# Swaps in a minibinder against an OmpR/PhoB-type domain

The binder covered a surface made of an arginine-rich helical face and a neighbouring strand and loop bearing exposed histidine and tryptophan side chains. That surface belongs to an OmpR/PhoB-type domain-containing protein from Nitrobacteraceae. All structures and binding outcomes here were computed, with no affinity measurements behind them.

Target sequence: MSVDLLLPNEWAVRGAQRDVVAAFLDAPGGALSYPDLAALICPTAKPKSQIVIARRHVRELRAKLGHLGVAIHARWGEGYEMPAASREIIRDAIEKRLAA

Starting binder, 94 residues: SVKKLIKKIKNLVDEFIDLVDDIIDYLKKNKDDDDDEHKKSLRKYLKKAKKLFKKFDKLRKILDKKNLNKLVVYVSNVMDYINDPRDILLMLID

The predicted pose of the binder on its target:
């Protein structure tokens, strides 16, 4: 995954988590499965580990971004969804950095 | 009020803990079962888990509309764990 996102530095979203944010922005409907997330973070992870790995990184992203009103919803049995309003918050922040 | 919403969260968390306890107790008593009644019971627990997930989802939406971001994060994190009994139950049904 190639990502050239200019996220605000104060968000502290770096490395694989920056790739995860970019993947949510690019995904149809903002939806990523557990294997989608595992492939970004640890592509050699076994299926049982994929859920644990995805959950950890989503929890960390919620901690870093939740105060901005950015949400990442658990989907029943399928993975995660970043709602459109949350994706727009992130896109607006990127746009402001590009315009600066 | 926020105090009432926190109480609702606590009640749903208690409901989740009770469900997990019920599933564990059932599996201890029926650990070698493989018949249709066993699988019907597992599907019943699966329906309860999905109903509980929907209750948390409703509460999360209320918290989100009220801009209670810390509580949104907390409830969202709890909802992740409801998939654990789902995954176990589906594995046992199959």
């Amino acid at each position: 995954m190639s990502v050239d996102l200019l996220l605000p530095n104060e968000w502290a979203v770096r490395g694989a988590q920056r790739d995860v944010v970019a993947a949510f922005l690019d995904a149809p409907g903002g939806a990523l499965s557990y294997p989608d997330l595992a492939a970004l973070i640890c592509p050699t992870a076994k299926p049982k580990s994929q859920i644990v790995i995805a959950r950890r990184h989503v929890r960390e992203l919620r901690a870093k971004l939740g105060h901005l009103g950015v949400a990442i919803h658990a989907r029943w049995g399928e993975g995660y969804e970043m709602p459109a309003a949350s994706r727009e918050i992130i896109r607006d922040a990127i746009e402001k950095r590009l315009a600066a | 009020s926020v105090k009432k919403l926190i109480k609702k969260i606590k009640n749903l968390v208690d409901e989740f803990i009770d469900l997990v306890d019920d599933i564990i107790d059932y599996l201890k008593k029926n650990k070698d079962d493989d018949d249709d009644e066993h699988k019907k019971s597992l599907r019943k627990y699966l329906k309860k888990a999905k109903k509980l997930f929907k209750k948390f989802d409703k509460l999360r939406k209320i918290l989100d509309k009220k801009n209670l971001n810390k509580l949104v994060v907390y409830v969202s994190n709890v909802m992740d764990y409801i998939n654990d009994p789902r995954d176990i139950l589906l594995m046992l049904i199959d």

At the start, helix 2 of the binder lay along target H73 to W76, while helix 3 faced target R55, R59, R62 and H67. Each mutant was built on the best design so far, the incumbent, and compared with it.

## D64E

Binder D64, in helix 2, had no steady contact with the target. Swapping it for glutamate gave a far better predicted binder, which became the incumbent. E64 formed a hydrogen bond to target H73. The charge was unchanged, so the extra methylene probably mattered by bringing the side chain within reach of the target.

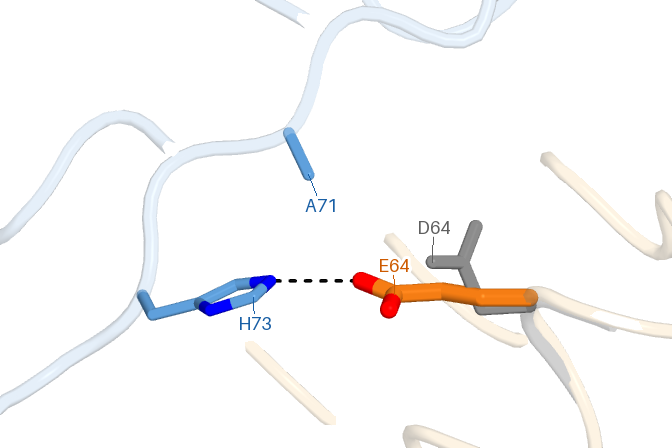
D64E near target A71 and H73, with the old side chain in gray, the new one in orange and target residues in blue. Dashes in these pictures mark polar contacts in a single prediction; only those that persist from model to model count as bonds in the text.

## E64D/I82V

This mutant shortened binder E64, the partner of target H73, and trimmed loop residue I82, which only grazed target W76. It was a far poorer predicted binder and was dropped. D64 again had no steady contact, while V82 still grazed the tryptophan. Undoing the earlier gain was the likely cause, although the valine was not tested alone.

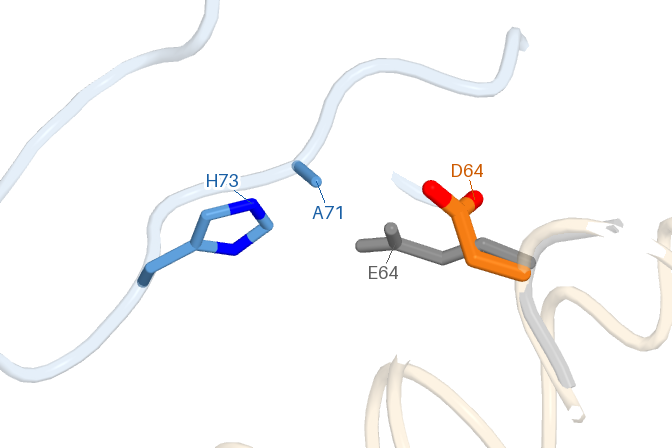
E64D beside target A71 and H73.

## Y81W

Binder Y81, in helix 3, rested against target R55. Tryptophan there made a poorer predicted binder. W81 only brushed target R59, and the backbone hydrogen bond between binder D80 and target R55 disappeared. Aromatic rings often stack well on arginine, but the larger indole apparently could not take up the tyrosine's position.

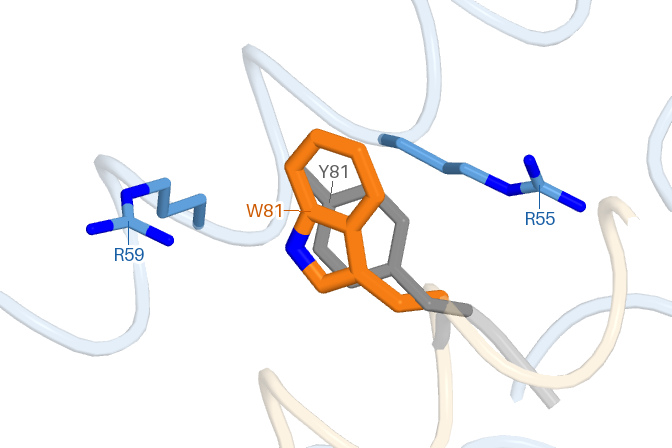
Y81W with target R55 and R59.

## M79Q

Binder M79, also in helix 3, made only glancing contact with target A74. The glutamine mutant was a better predicted binder and took over as incumbent. Q79 had no steady target contact, but its neighbour D80 gained a hydrogen bond to target Y80. Any benefit was probably indirect, perhaps a small adjustment in how the helix sat.

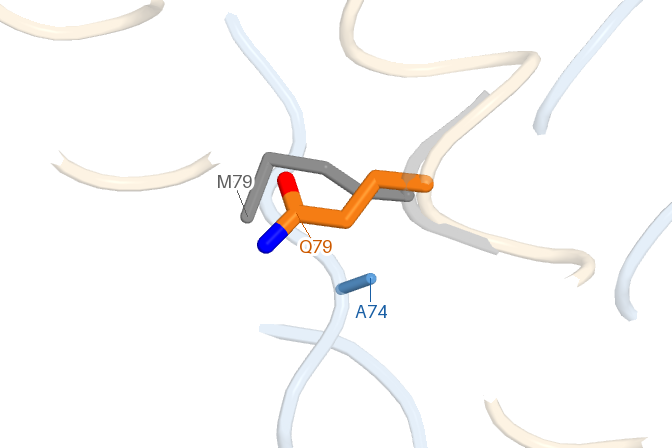
M79Q next to target A74.

## R86N

In helix 4, binder R86 lay against target W76 and G77. With asparagine in its place, the design was a poorer predicted binder. N86 made no steady contact, binder F53 and Y81 lost their packing on target R75 and R55 respectively, and binder N83 lost a hydrogen bond to the target R75 backbone. The long arginine may have steadied the target loop in a way the short amide could not.

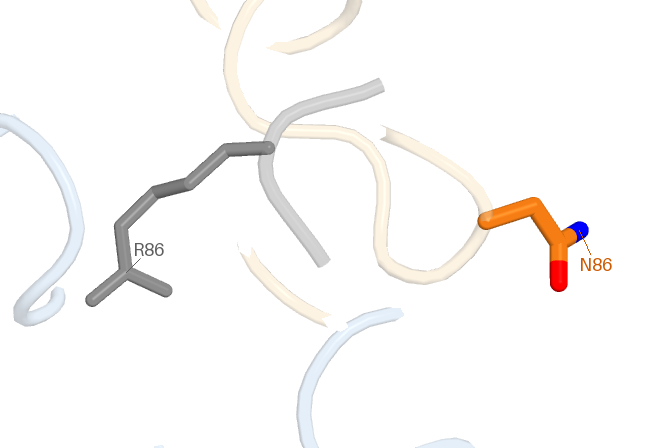
R86N with the old binder laid onto the new pose and no target residue close enough to be drawn.

## F53D

The ring of binder F53, in helix 2, covered target A74, R75 and W76. Aspartate produced a far poorer predicted binder. The complex could not be modelled with confidence, so no new contacts could be assigned. A small charged group was presumably a bad substitute for a broad nonpolar surface, even near an arginine.

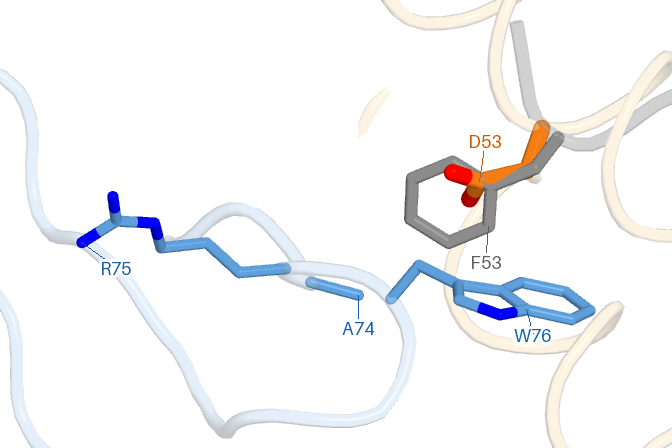
F53D with target A74, R75 and W76.

## F53N/D84Y

Here the same phenylalanine was swapped along with binder D84, a loop residue that formed a salt bridge with target R55. This too was a far poorer predicted binder, with no reliable placement on the target. Losing the ring could have been enough, given F53D, but the effect of removing the acid could not be separated from it.

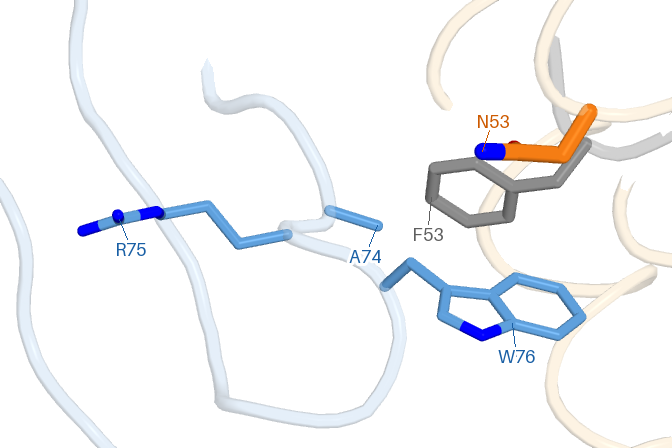
F53N with target A74, R75 and W76.

## L46D/E64W

Both swaps fell in binder helix 2, where L46 packed against target W76 and E64 hydrogen-bonded to target H73. Together they made a far poorer predicted binder. D46 hardly reached the tryptophan, while W64 spread over target A71, H73 and P83. Binder N83 gained packing on target W76, and binder D87 a salt bridge with target R55. However, binder N69, D80 and Y81 lost interactions with target H67, Y80 and R55, respectively. Either the short acid or the bulky indole could have unsettled the fit.

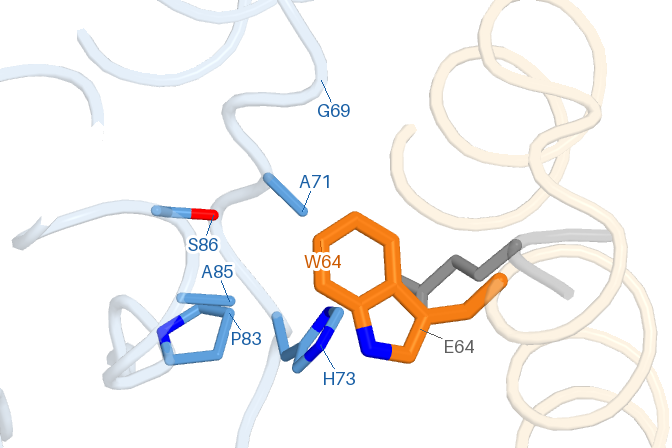
E64W among target G69, A71, H73, P83, A85 and S86.

## E64L

Leucine replaced binder E64, which had hydrogen-bonded to target H73. The mutant was neither a better nor a poorer predicted binder, and the incumbent stayed. L64 packed against target A71, and the hydrogen bond from binder D80 to target Y80 was lost. The histidine bond was therefore not essential: a medium-sized nonpolar side chain seemed able to compensate by touching the nearby alanine.

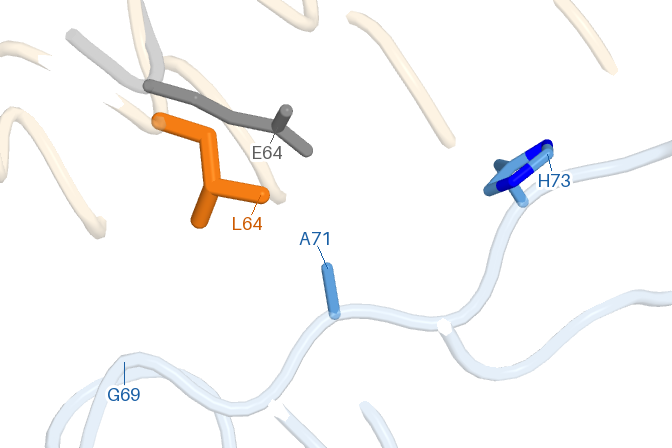
E64L near target G69, A71 and H73.

## R86Y

This mutant put tyrosine in place of binder R86, which lay on target W76 and G77. The result was a far poorer predicted binder. Y86 still touched the tryptophan, but the binder shifted. Its V73 moved onto target G69 and A71, and its S76 bonded to the target I72 backbone. Meanwhile, binder L46 and A49 left target W76, and binder F53 left target R75. As asparagine had also done worse, arginine's flexible reach or its charge probably helped hold the original arrangement.

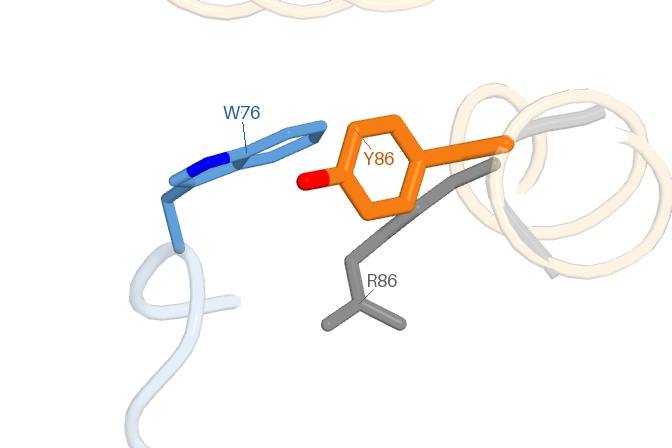
R86Y beside target W76, with the old binder laid onto the new pose.

## N77W

Binder N77, in helix 3, packed against target R59 and hydrogen-bonded to target R62. A poorer predicted binder resulted from the swap to tryptophan. W77 lay on that second arginine without the hydrogen bond. Binder V73 and S76 both lost contact with it, the valine moving to target G66, G69 and A71, and binder N69 lost its bond to the target H67 backbone. The indole appeared to crowd its neighbours off the arginine.

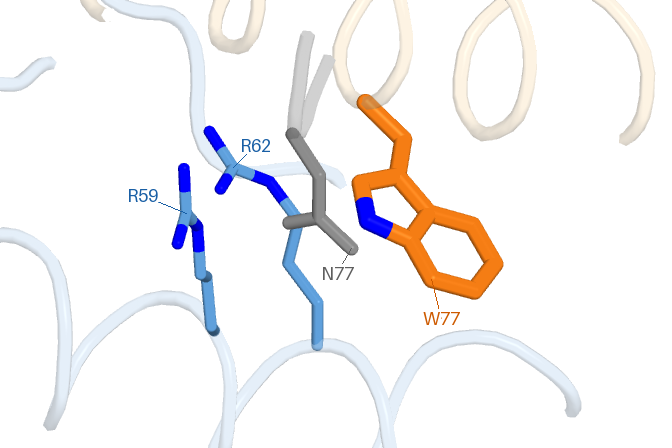
N77W with target R59 and R62.

## Y81D

Binder Y81, which rested on target R55, was swapped for aspartate. The mutant came out a poorer predicted binder. D81 formed no salt bridge and merely skimmed target R59. Binder V73 slid from target R62 to G69 and A71, and binder S76 bonded to the target I72 backbone. Binder A49 and N69 lost their contacts with target W76 and H67. Together with Y81W, this suggested that the site favored tyrosine's particular shape over extra bulk or complementary charge.

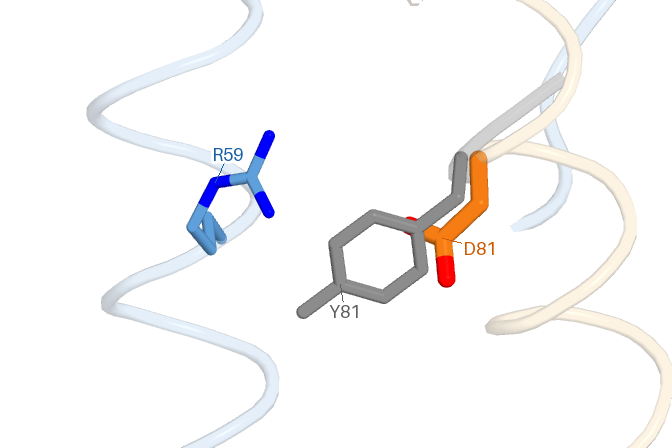
Y81D near target R59, with the old binder laid onto the new pose.

## E64R

Arginine reversed the charge of binder E64, the hydrogen-bond partner of target H73. That made a far poorer predicted binder. R64 reached to target S86 instead, and binder D80 lost its bond to target Y80. The leucine mutant had lost both original bonds at no clear cost, so excess length or positive charge was the likelier problem.

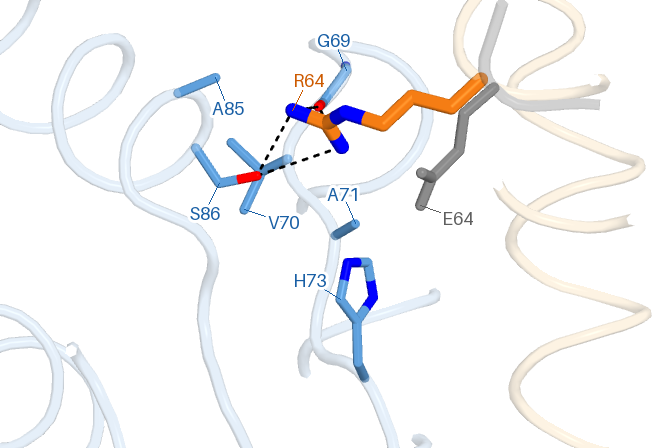
E64R among target G69, V70, A71, H73, A85 and S86.

## D80L

Binder D80, in helix 3, formed a salt bridge with target R62. It also packed against target R55 and Y80, with a backbone hydrogen bond to the first and a hydrogen bond to the second. Leucine left a far poorer predicted binder, whose position on the target was uncertain. The swap probably placed a nonpolar group where the arginines needed a counter-charge.

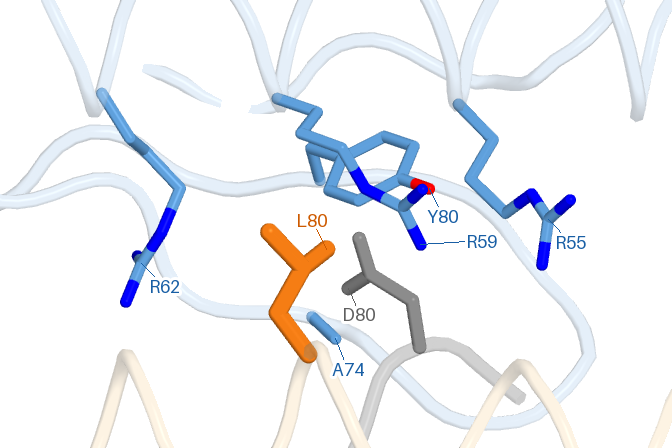
D80L surrounded by target R55, R59, R62, A74 and Y80.

## V73S

Binder V73, in helix 3, sat against target R62. The serine version was a poorer predicted binder. S73 made only faint contact with target R62 and G66, and hydrogen bonds from binder N69 to target H67 and from binder D80 to target Y80 were lost. Valine's methyl groups had probably supported the arginine's hydrocarbon stem, which serine was too small and polar to do.

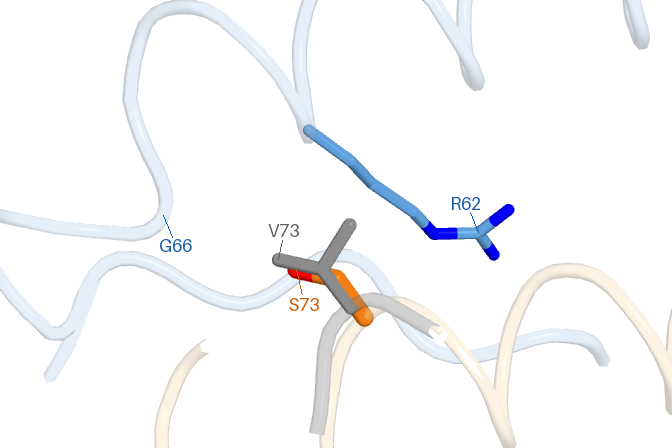
V73S next to target R62 and G66.

## K4S/L46R

Binder K4, in helix 1, had no steady target contact, whereas binder L46 packed against target W76. The double swap yielded a better predicted binder and a new incumbent. S4 likewise made no steady contact, and R46 kept the packing, possibly adding a cation–π attraction to the indole. Binder Y81 gained a hydrogen bond to target R55, and binder D87 and L90 settled on target I51 and K48, respectively. Binder N77 left target R59, and binder D80 gave up its hydrogen bonds to target R55 and Y80. The arginine was the more obvious contributor, but neither swap was tested alone.

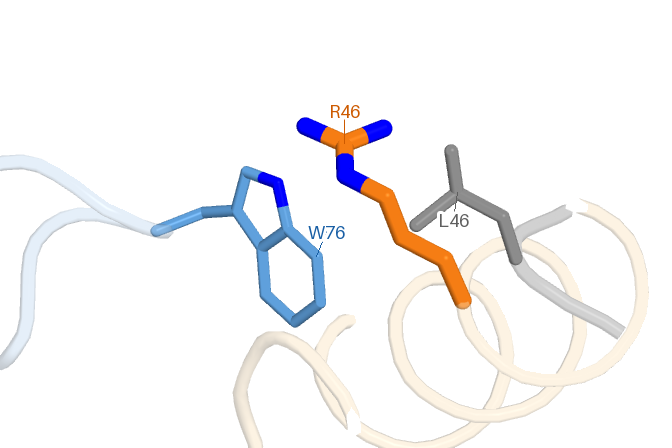
L46R beside target W76.

## S76W

Binder S76, in helix 3, was tucked against target R62. With tryptophan there, the mutant was a far poorer predicted binder. The new ring touched target R62 and A71, and the binder shifted. Binder D80, N83 and D84 gained polar contacts with target Y80, G77 and R55, respectively. But binder V73 and N77 lost their hold on target R62, and binder N69 let go of target H67. The site probably lacked room for so large a side chain.

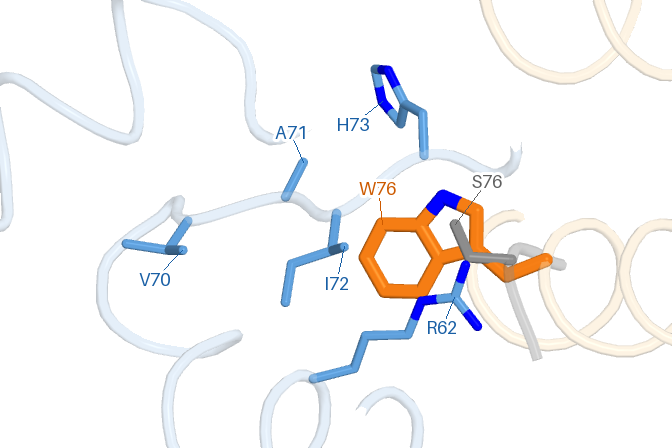
S76W among target R62, V70, A71, I72 and H73.

## The best design and what the target favors

The best design carried K4S/L46R/D64E/M79Q. It was a far better predicted binder than the starting design, and its interface was modelled with confidence.

Final sequence: SVKSLIKKIKNLVDEFIDLVDDIIDYLKKNKDDDDDEHKKSLRKYRKKAKKLFKKFDKLRKILEKKNLNKLVVYVSNVQDYINDPRDILLMLID

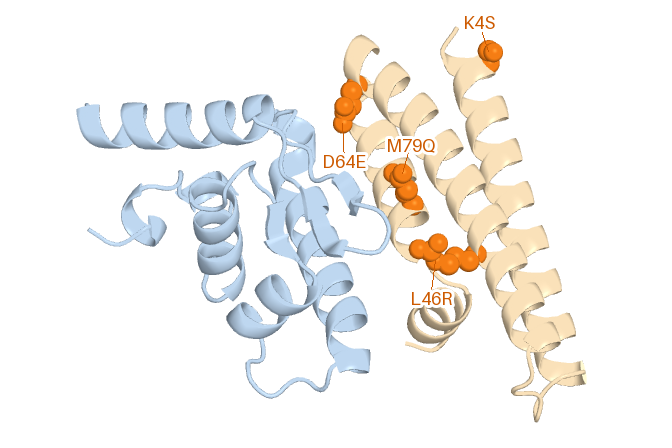
The final complex, with the target in pale blue, the binder in pale orange and the side chains that differ from the start as orange spheres.

Along the target's strand and loop, the predictions favored a broad nonpolar side chain at binder 53, where phenylalanine covered target A74, R75 and W76. Binder R46, A49 and K50 also packed against that tryptophan. Target H73 took hydrogen bonds from binder R60 and E64. Position 64 did best with a medium-length side chain, glutamate or leucine, and poorly with aspartate or arginine.

On the helical face, the predictions favored an acid at binder 80, paired with target R62. Around that arginine they preferred compact residues: nonpolar V73, small S76 and hydrogen-bonding N77. Tyrosine suited binder 81, against target R55. Binder N69 and N83 bonded to the target H67 backbone and Y34, while binder D87, L90, M91 and D94 covered target K48, I51, V52 and R55, though none of these six was varied. Binder Q79 and R86 were preferred to the alternatives tried, despite having no steady contact in the final model.

The changes to avoid, according to the predictions, were small polar residues at binder 53 or 73, loss of the acid at 80, aspartate at 81 and tryptophan at 76, 77 or 81. New contacts tended not to pay when they displaced the binder from target R62 or W76.